A methionine, set on a strand just past a pair of glycines, marked the site studied on the target, a DUF2958 domain-containing protein. The binder was a nanobody, numbered sequentially along its chain. All structures and binding effects here were computed, and would need experiments to confirm them.

Target sequence: MIEIQRERRGYDFVPTEATEWAKLYSTENVKAGEKLLVAHYFIGGMDWYVAEIDVEASLAFGYAMLRQGGDEWGYFSLDELEKIAVHPIAVVERDLYWTPKPAREVLPPEAWDWGE

Starting binder: QVQLQESGGGLVMTGGSLRLSCAVSGRNIIVVLKAWFRQAPGKEREFVSGMFFYDGSTYSADSVKDRFTISRDKTKNTVYLQMNSLKPEDTAVYYCAALIVKRTVEGLIISPGPYWGQGTQVTVSS

A model of the two together, with the target as the first chain:
């Protein structure tokens, strides 16, 4: 992934420990509420939580909380998130104090039964 | 299919007011942010004011924050820029920009940059 907002952020958008996160498709047998959320990205009250990643493709599977009826599990590109910017207002940030936790500890109940 | 339409520009005397509107249309879209930019002849486009759509939080450039107010109508997916105490220096083409996420059967698609309107001219005369 080529970062274009790296200087503004001052940290890696996809951290080196992402190579240890669950791979895409590897949590298919884990209930949605029990999936481990390993990263949190945000902009302006909107959130993306990562459960699985393909680091080489910069592709994540997780839960997006965009509000406005846009709260859902799905795939999203971290490369695309990194490039979201309206200068000088905002870029998408990675939550640097995030600790991995089960989805049920963070997401609302309607997210726990996905795929069942 | 996403379209932004600005309106409300025109000619006004120094000290006057105008209200610009920006409407966003399209299917299966989620608006993340709407912002106003402006460009005067011979100058670079500059940020004026913006709003994160979910929580309504706003940010304005220092040069206009005491005179311009951004607001919205959630029911029409429309953002307004109320411009008061206008000065000749405010003369420019004003552009609406929106950051948009599209929802598809394959997932969420996020545009790398904002969508732009075509602009509306604001002219402030002495």
């Amino acid at each position: 992934m080529i970062e274009i907002q790296r200087e503004r952020r001052g940290y890696d958008f996809v951290p080196t420990e992402a190579t240890e996160w669950a791979k895409l498709y590897s949590t298919e047998n884990v209930k949605a509420g029990e999936k481990l959320l390993v990263a949190h990205y945000f902009i302006g009250g909107m959130d993306w939580y990562v459960a699985e990643i393909d680091v080489e493709a910069s592709l994540a599977f997780g839960y997006a909380m965009l509000r406005q009826g846009g709260d859902e599990w799905g795939y999203f590109s971290l490369d695309e998130l990194e490039k979201i910017a309206v200068h000088p207002i905002a870029v998408v940030e990675r939550d640097l104090y995030w600790t991995p936790k089960p989805a049920r500890e963070v997401l609302p109940p309607e997210a726990w039964d996905w795929g069942e | 299919q996403v379209q932004l339409q600005e309106s409300g520009g025109g000619l006004v005397m120094t000290g006057g007011s105008l209200r610009l509107s920006c409407a966003v249309s399209g299917r299966n879209i989620i608006v993340v942010l709407k912002a106003w930019f402006r460009q005067a002849p011979g100058k670079e486009r500059e940020f004026v004011s913006g709003m994160f759509f979910y929580d309504g939080s706003t940010y304005s450039a220092d040069s206009v924050k005491d005179r311009f107010t951004i607001s919205r109508d959630k029911t029409k997916n429309t953002v307004y820029l109320q411009m008061n105490s206008l000065k000749p220096e405010d003369t420019a083409v004003y552009y609406c920009a929106a950051l948009i996420v599209k929802r598809t059967v394959e997932g969420l698609i996020i545009s790398p940059g904002p969508y732009w309107g075509q602009g509306t001219q604001v002219t402030v005369s002495s």

The first trial put V32L into CDR1, and for binding to the target it was predicted to be beneficial. The starting binder had no reliable pose, whereas the variant settled with L32 against target M46. Leucine reaches further than valine, which probably let it meet this greasy side chain. The mutation was kept.

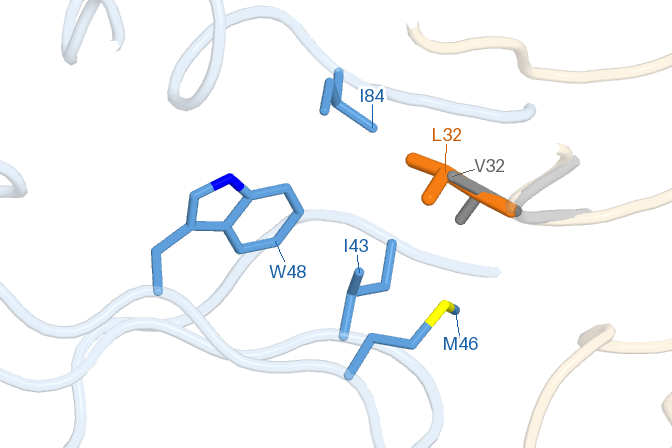
V32L near target I43, M46, W48 and I84, with the old side chain gray, the new one orange and target residues blue. Dashes in these pictures mark polar contacts in a single prediction; a bond that most other predictions lack is treated as absent in the text.

When introduced into CDR2, F52W/Y54W improved predicted binding. W52 kept the phenylalanine's contacts with target I43, G44 and A90 and added M46 and I89. W54 still lay against target G45, M46 and R67, but traded the tyrosine's hydrogen bond to R67 for one to the G44 backbone. Glycines leave room for broad rings, which may explain the fit. Both mutations were carried forward.

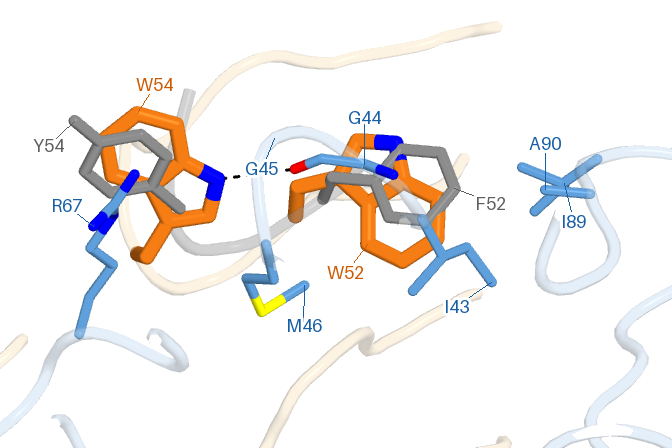
F52W/Y54W with target I43, G44, G45, M46, R67, I89 and A90.

Carrying W54Y/I109L, the binder was expected to be much weaker than the best design so far. Tyrosine preserved the packing at 54 but lost the hydrogen bond to target G44. Position 109 in CDR3 only grazed target E80 either way, so the lost bond was the likelier cause.

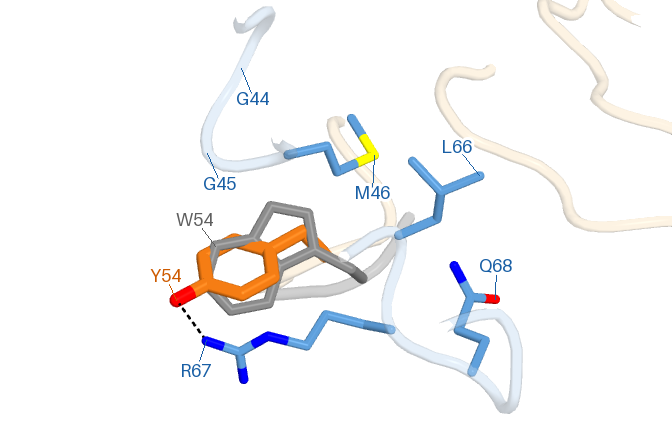
W54Y beside target G44, G45, M46 and R67.

For predicted binding, W52R/L108M was very harmful. No dependable pose remained. Arginine brought a charge to the nonpolar patch around target I43, M46 and I89, a plausible mismatch. In CDR3, L108 had bonded to target Y75 through its backbone, which methionine could in principle also do.

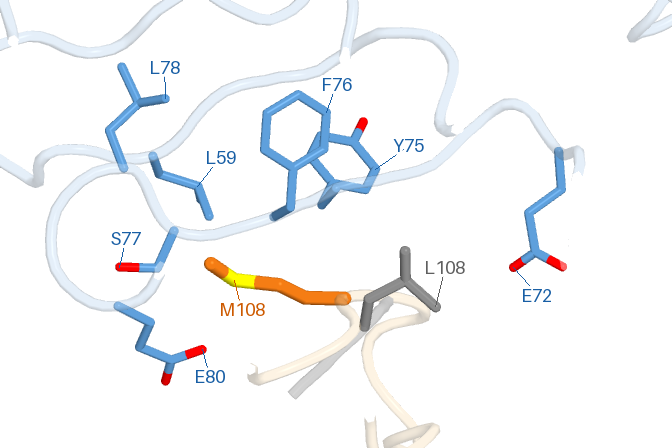
L108M laid onto the earlier design's pose, near target E72, Y75, F76 and E80.

Introducing F53Y/V101P severely impaired modelled binding. The complex no longer had a well-defined arrangement. F53 in CDR2 had only brushed target Q68, while V101 in CDR3 had rested on target L66. Proline may have distorted that loop, though the two mutations were not separated.

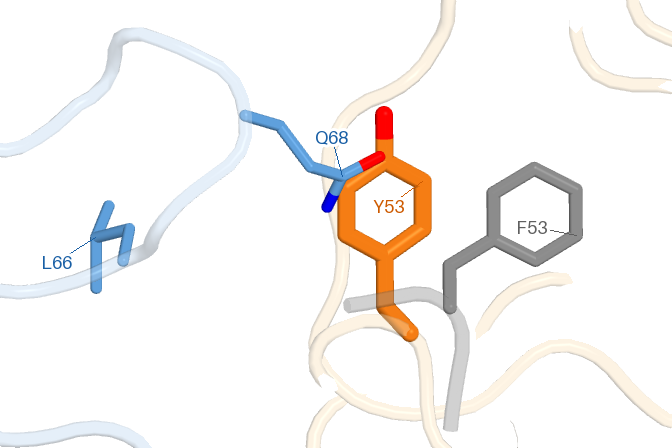
F53Y laid onto the earlier design's pose, near target L66 and Q68.

With W54Y/I110F, the binder was predicted to be far weaker. Y54 again lacked the bond to target G44, and also lost touch with target M46. In CDR3, F110 kept isoleucine's contacts with target E80, L81 and I84 and reached W48, but the backbone bond between binder L108 and target Y75 disappeared. A second setback involving W54Y suggested that the tryptophan mattered.

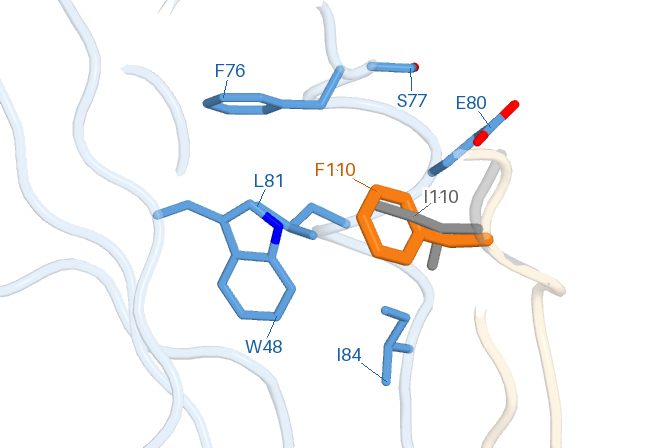
I110F among target W48, E80, L81 and I84.

For binding to the target, L99T/I110L was computed to be very damaging. The variant could not be placed reliably. L99 in CDR3 had covered target I84 and V86, a surface that the smaller, polar threonine probably suited poorly. Leucine at 110 might also have fitted differently against target L81 and I84.

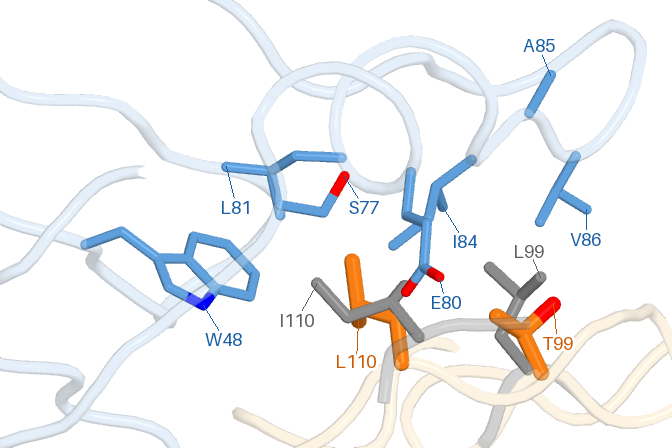
L99T/I110L with target E80, L81, I84 and V86.

When introduced, W52L/G107P sharply reduced predicted binding. Again no trustworthy pose emerged. Leucine offered much less surface than tryptophan to the patch around target I43, M46 and A90. G107 in CDR3 had scarcely met target Y75, but proline could have forbidden a bend that glycine allowed.

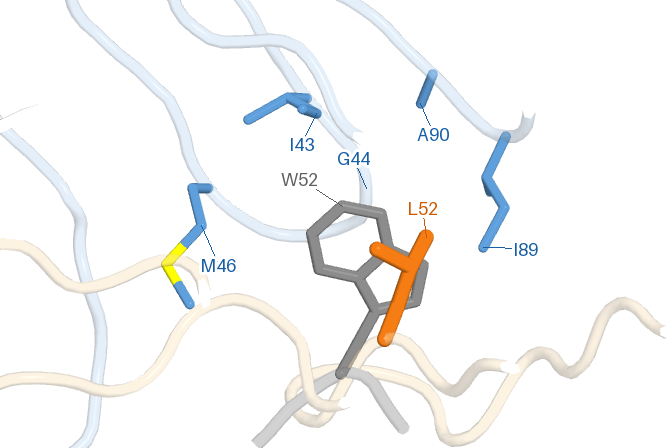
W52L with target I43, G44, M46, I89 and A90.

Carrying L99F/P114V, the binder was expected to be about as strong as the best design so far. F99 held target V86 but let go of I84, and binder V114, in CDR3, lost the proline's contact with that same valine. Gains elsewhere, such as binder P112 on target I84, may have offset the losses. Neither mutation was kept.

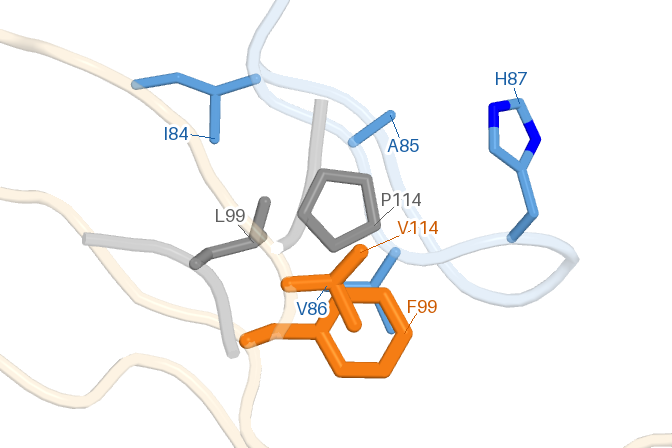
L99F/P114V beside target I84, A85 and V86.

For binding to the target, I110M/P114L was predicted to be helpful. Residue 110 left target E80, L81 and I84 to lie on target A64 and E72, its backbone bonding to target W48 and Y75. Binder P112 now met target W48, while binder L114 only skimmed target A85 and V86. CDR3 seemed to have reseated itself, perhaps because flexible methionine could lie along the strands. Both mutations entered the best design so far.

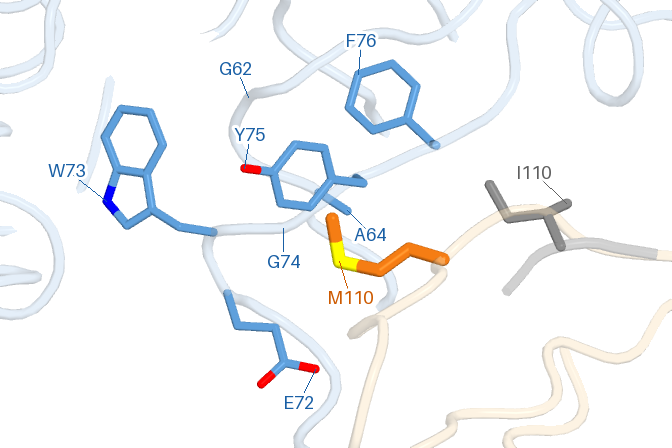
I110M near target A64, E72, G74 and Y75, with the old binder laid onto the new pose.

Introducing L32R/L108T greatly impaired computed binding. R32 still touched target M46 but also lay against target R67, bringing like charges together, and binder W52 and W54 both lost M46. T108 formed hydrogen bonds to target E72 in place of the backbone pairing with Y75. The new polar contacts apparently did not repay these losses.

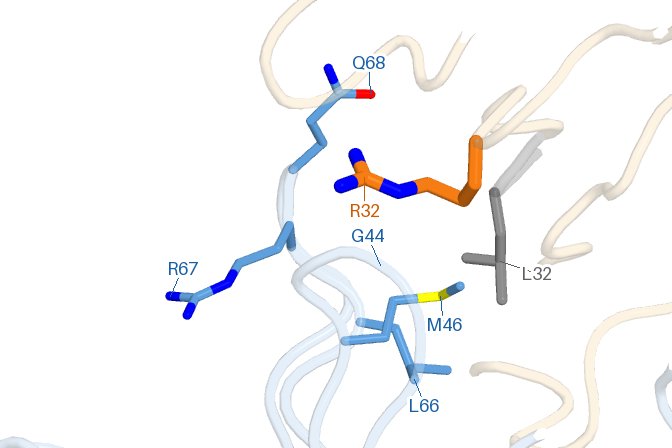
L32R near target M46, L66, R67 and Q68.

With S57R/L108I, the binder was predicted to be stronger. S57 in CDR2 had made no lasting contact, whereas the long arginine donated a hydrogen bond to the backbone of target G44. I108 retained the backbone pairing with target Y75 and also packed against it. Either could have helped, and both were carried forward.

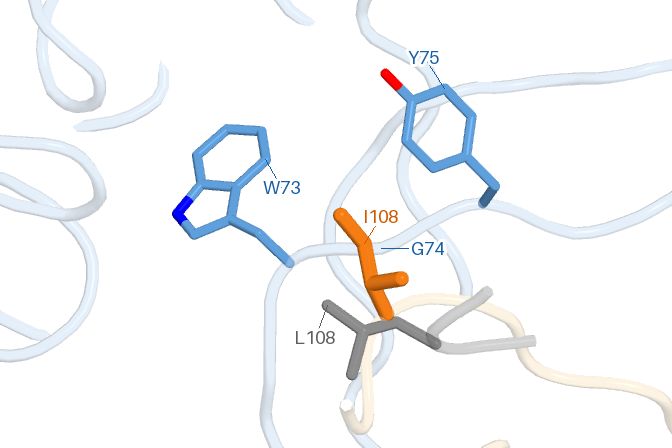
L108I beside target W73, G74 and Y75.

For modelled binding, I109V/S111E was highly detrimental. Position 109 stayed at the fringe of target Y75. S111 in CDR3 had hydrogen-bonded to target E80, but glutamate bonded only through its backbone and probably repelled that acid. Further away, binder W54 lost its hold on target G44 and M46.

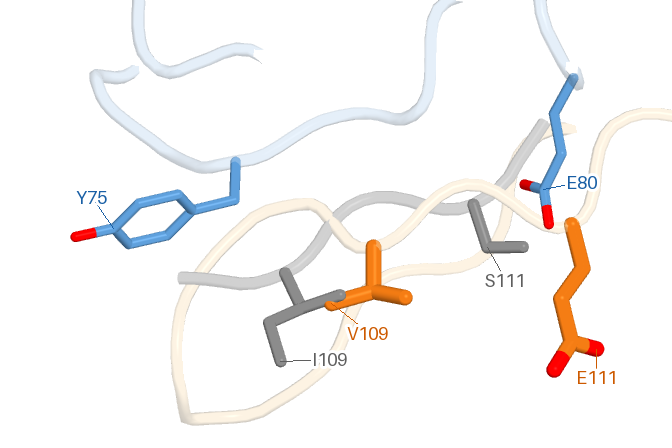
I109V/S111E with target Y75 and E80.

When introduced into CDR1, V31T/L32N strongly impaired predicted binding. Residue 31 lost its backbone hydrogen bond to target Q68. N32 abandoned target M46 for Q68 and the L66 backbone, and binder L33 moved from target V86 toward M46. A polar residue at 32 seemed to unsettle the loop, although threonine may have contributed.

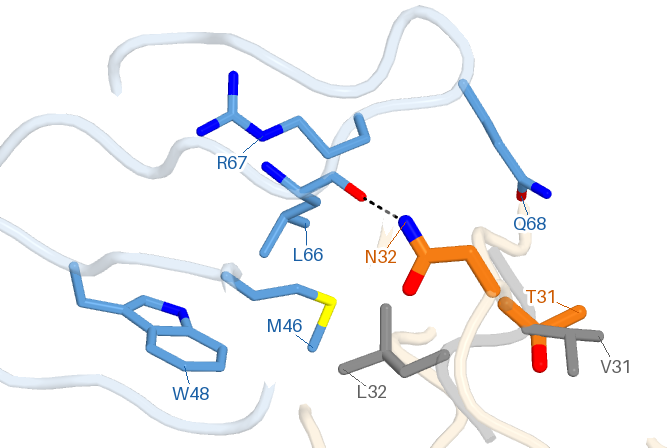
V31T/L32N with target M46, L66, R67 and Q68.

Carrying Y59H/R103P, the binder was expected to be much weaker. Histidine in CDR2 kept the tyrosine's contact with target I89, but proline in CDR3 removed the salt bridge to target E72. The hydrogen bond from binder S111 to target E80 also vanished. Loss of the charge pair, or a stiffened loop, was the more likely explanation.

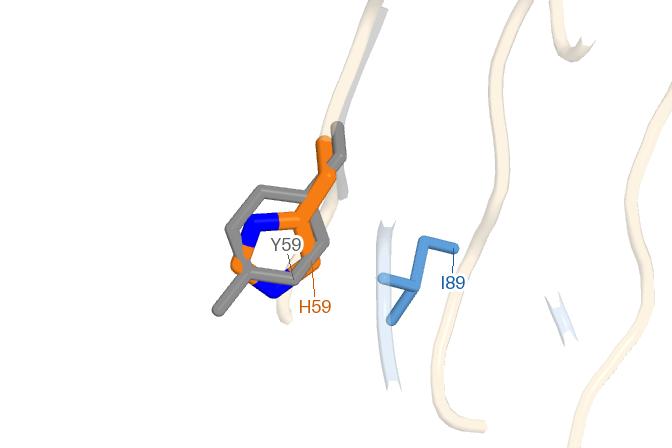
Y59H against target I89.

For binding to the target, I109V alone was predicted to be inconsequential. Both side chains made only glancing contact with target Y75, and isoleucine was retained. This pointed to S111E as the source of the earlier drop with I109V/S111E.

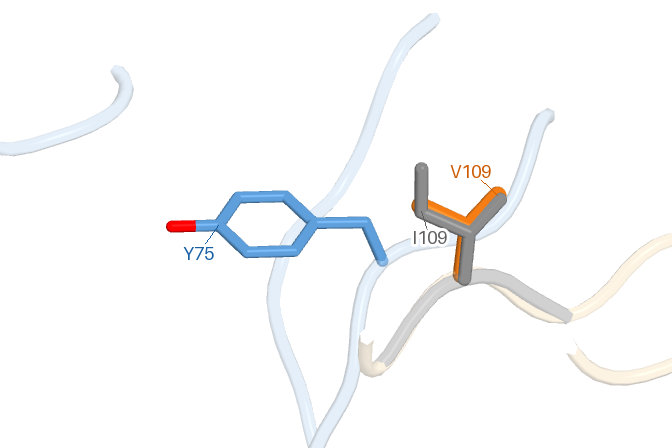
I109V beside target Y75.

Introducing I108L/P112L into CDR3 improved computed binding. The restored L108 kept its backbone pairing with target Y75 and now leaned on target W114. P112 had rested on target E80, L81 and I84; leucine held the latter two, added W48 and made a backbone hydrogen bond to E80. Unlike proline, it has a backbone NH to donate, and its side chain probably suited this hydrophobic hollow. Both mutations were kept.

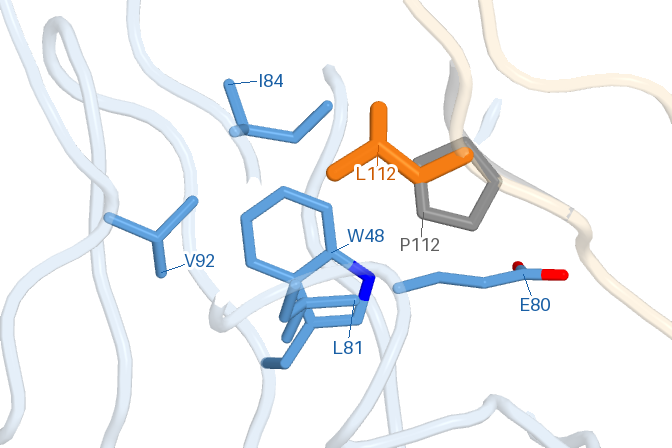
P112L among target W48, E80, L81, I84 and V92.

With I30V/L32F in CDR1, the binder was predicted to be far weaker than the best design so far. V30 still met target Q68, and F32 touched target L66 as well as M46. However, binder W52 lost target M46 and binder M110 lost target E72. The ring may have crowded its neighbours, but the contacts did not clearly explain so large a drop.

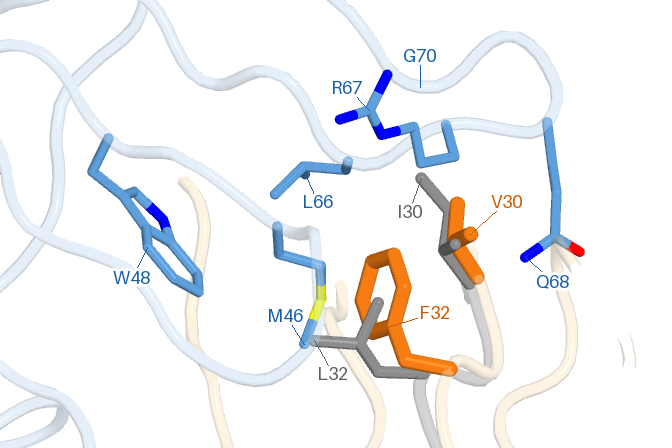
I30V/L32F with target M46, L66, Q68 and G70.

The best design overall was the one produced by I108L/P112L. It differed from the start by V32L/F52W/Y54W/S57R/I110M/P112L/P114L, had a confidently modelled interface, and was predicted to bind far better.

Final binder: QVQLQESGGGLVMTGGSLRLSCAVSGRNIIVLLKAWFRQAPGKEREFVSGMWFWDGRTYSADSVKDRFTISRDKTKNTVYLQMNSLKPEDTAVYYCAALIVKRTVEGLIMSLGLYWGQGTQVTVSS

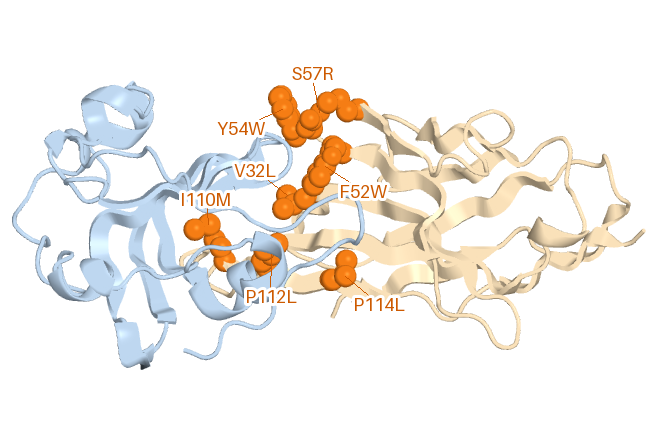
The final complex, with the target pale blue, the binder pale orange and side chains that differ from the start as orange spheres.

Taken together, the predictions favored surrounding target M46 with leucine at binder 32 and tryptophans at 52 and 54, with W54 and R57 donating hydrogen bonds to the backbone of target G44. Target I84, V86 and I89 were covered by hydrophobic or aromatic side chains at binder 33, 37, 47, 59, 99 and 114. In CDR3, the models preferred leucine or isoleucine at 108 and methionine at 110, both paired by their backbones with target Y75, and leucine at 112 against target W48, L81 and I84. The target's acids were met by arginine at binder 103, for E72, and a small serine at 111, for E80.

The predictions disfavored an acid at binder 111, polar or bulky residues at 32, loss of either CDR2 tryptophan, and new prolines at 101, 103 or 107. Most of these preferences came from paired mutations, so they remain inferences about the individual positions.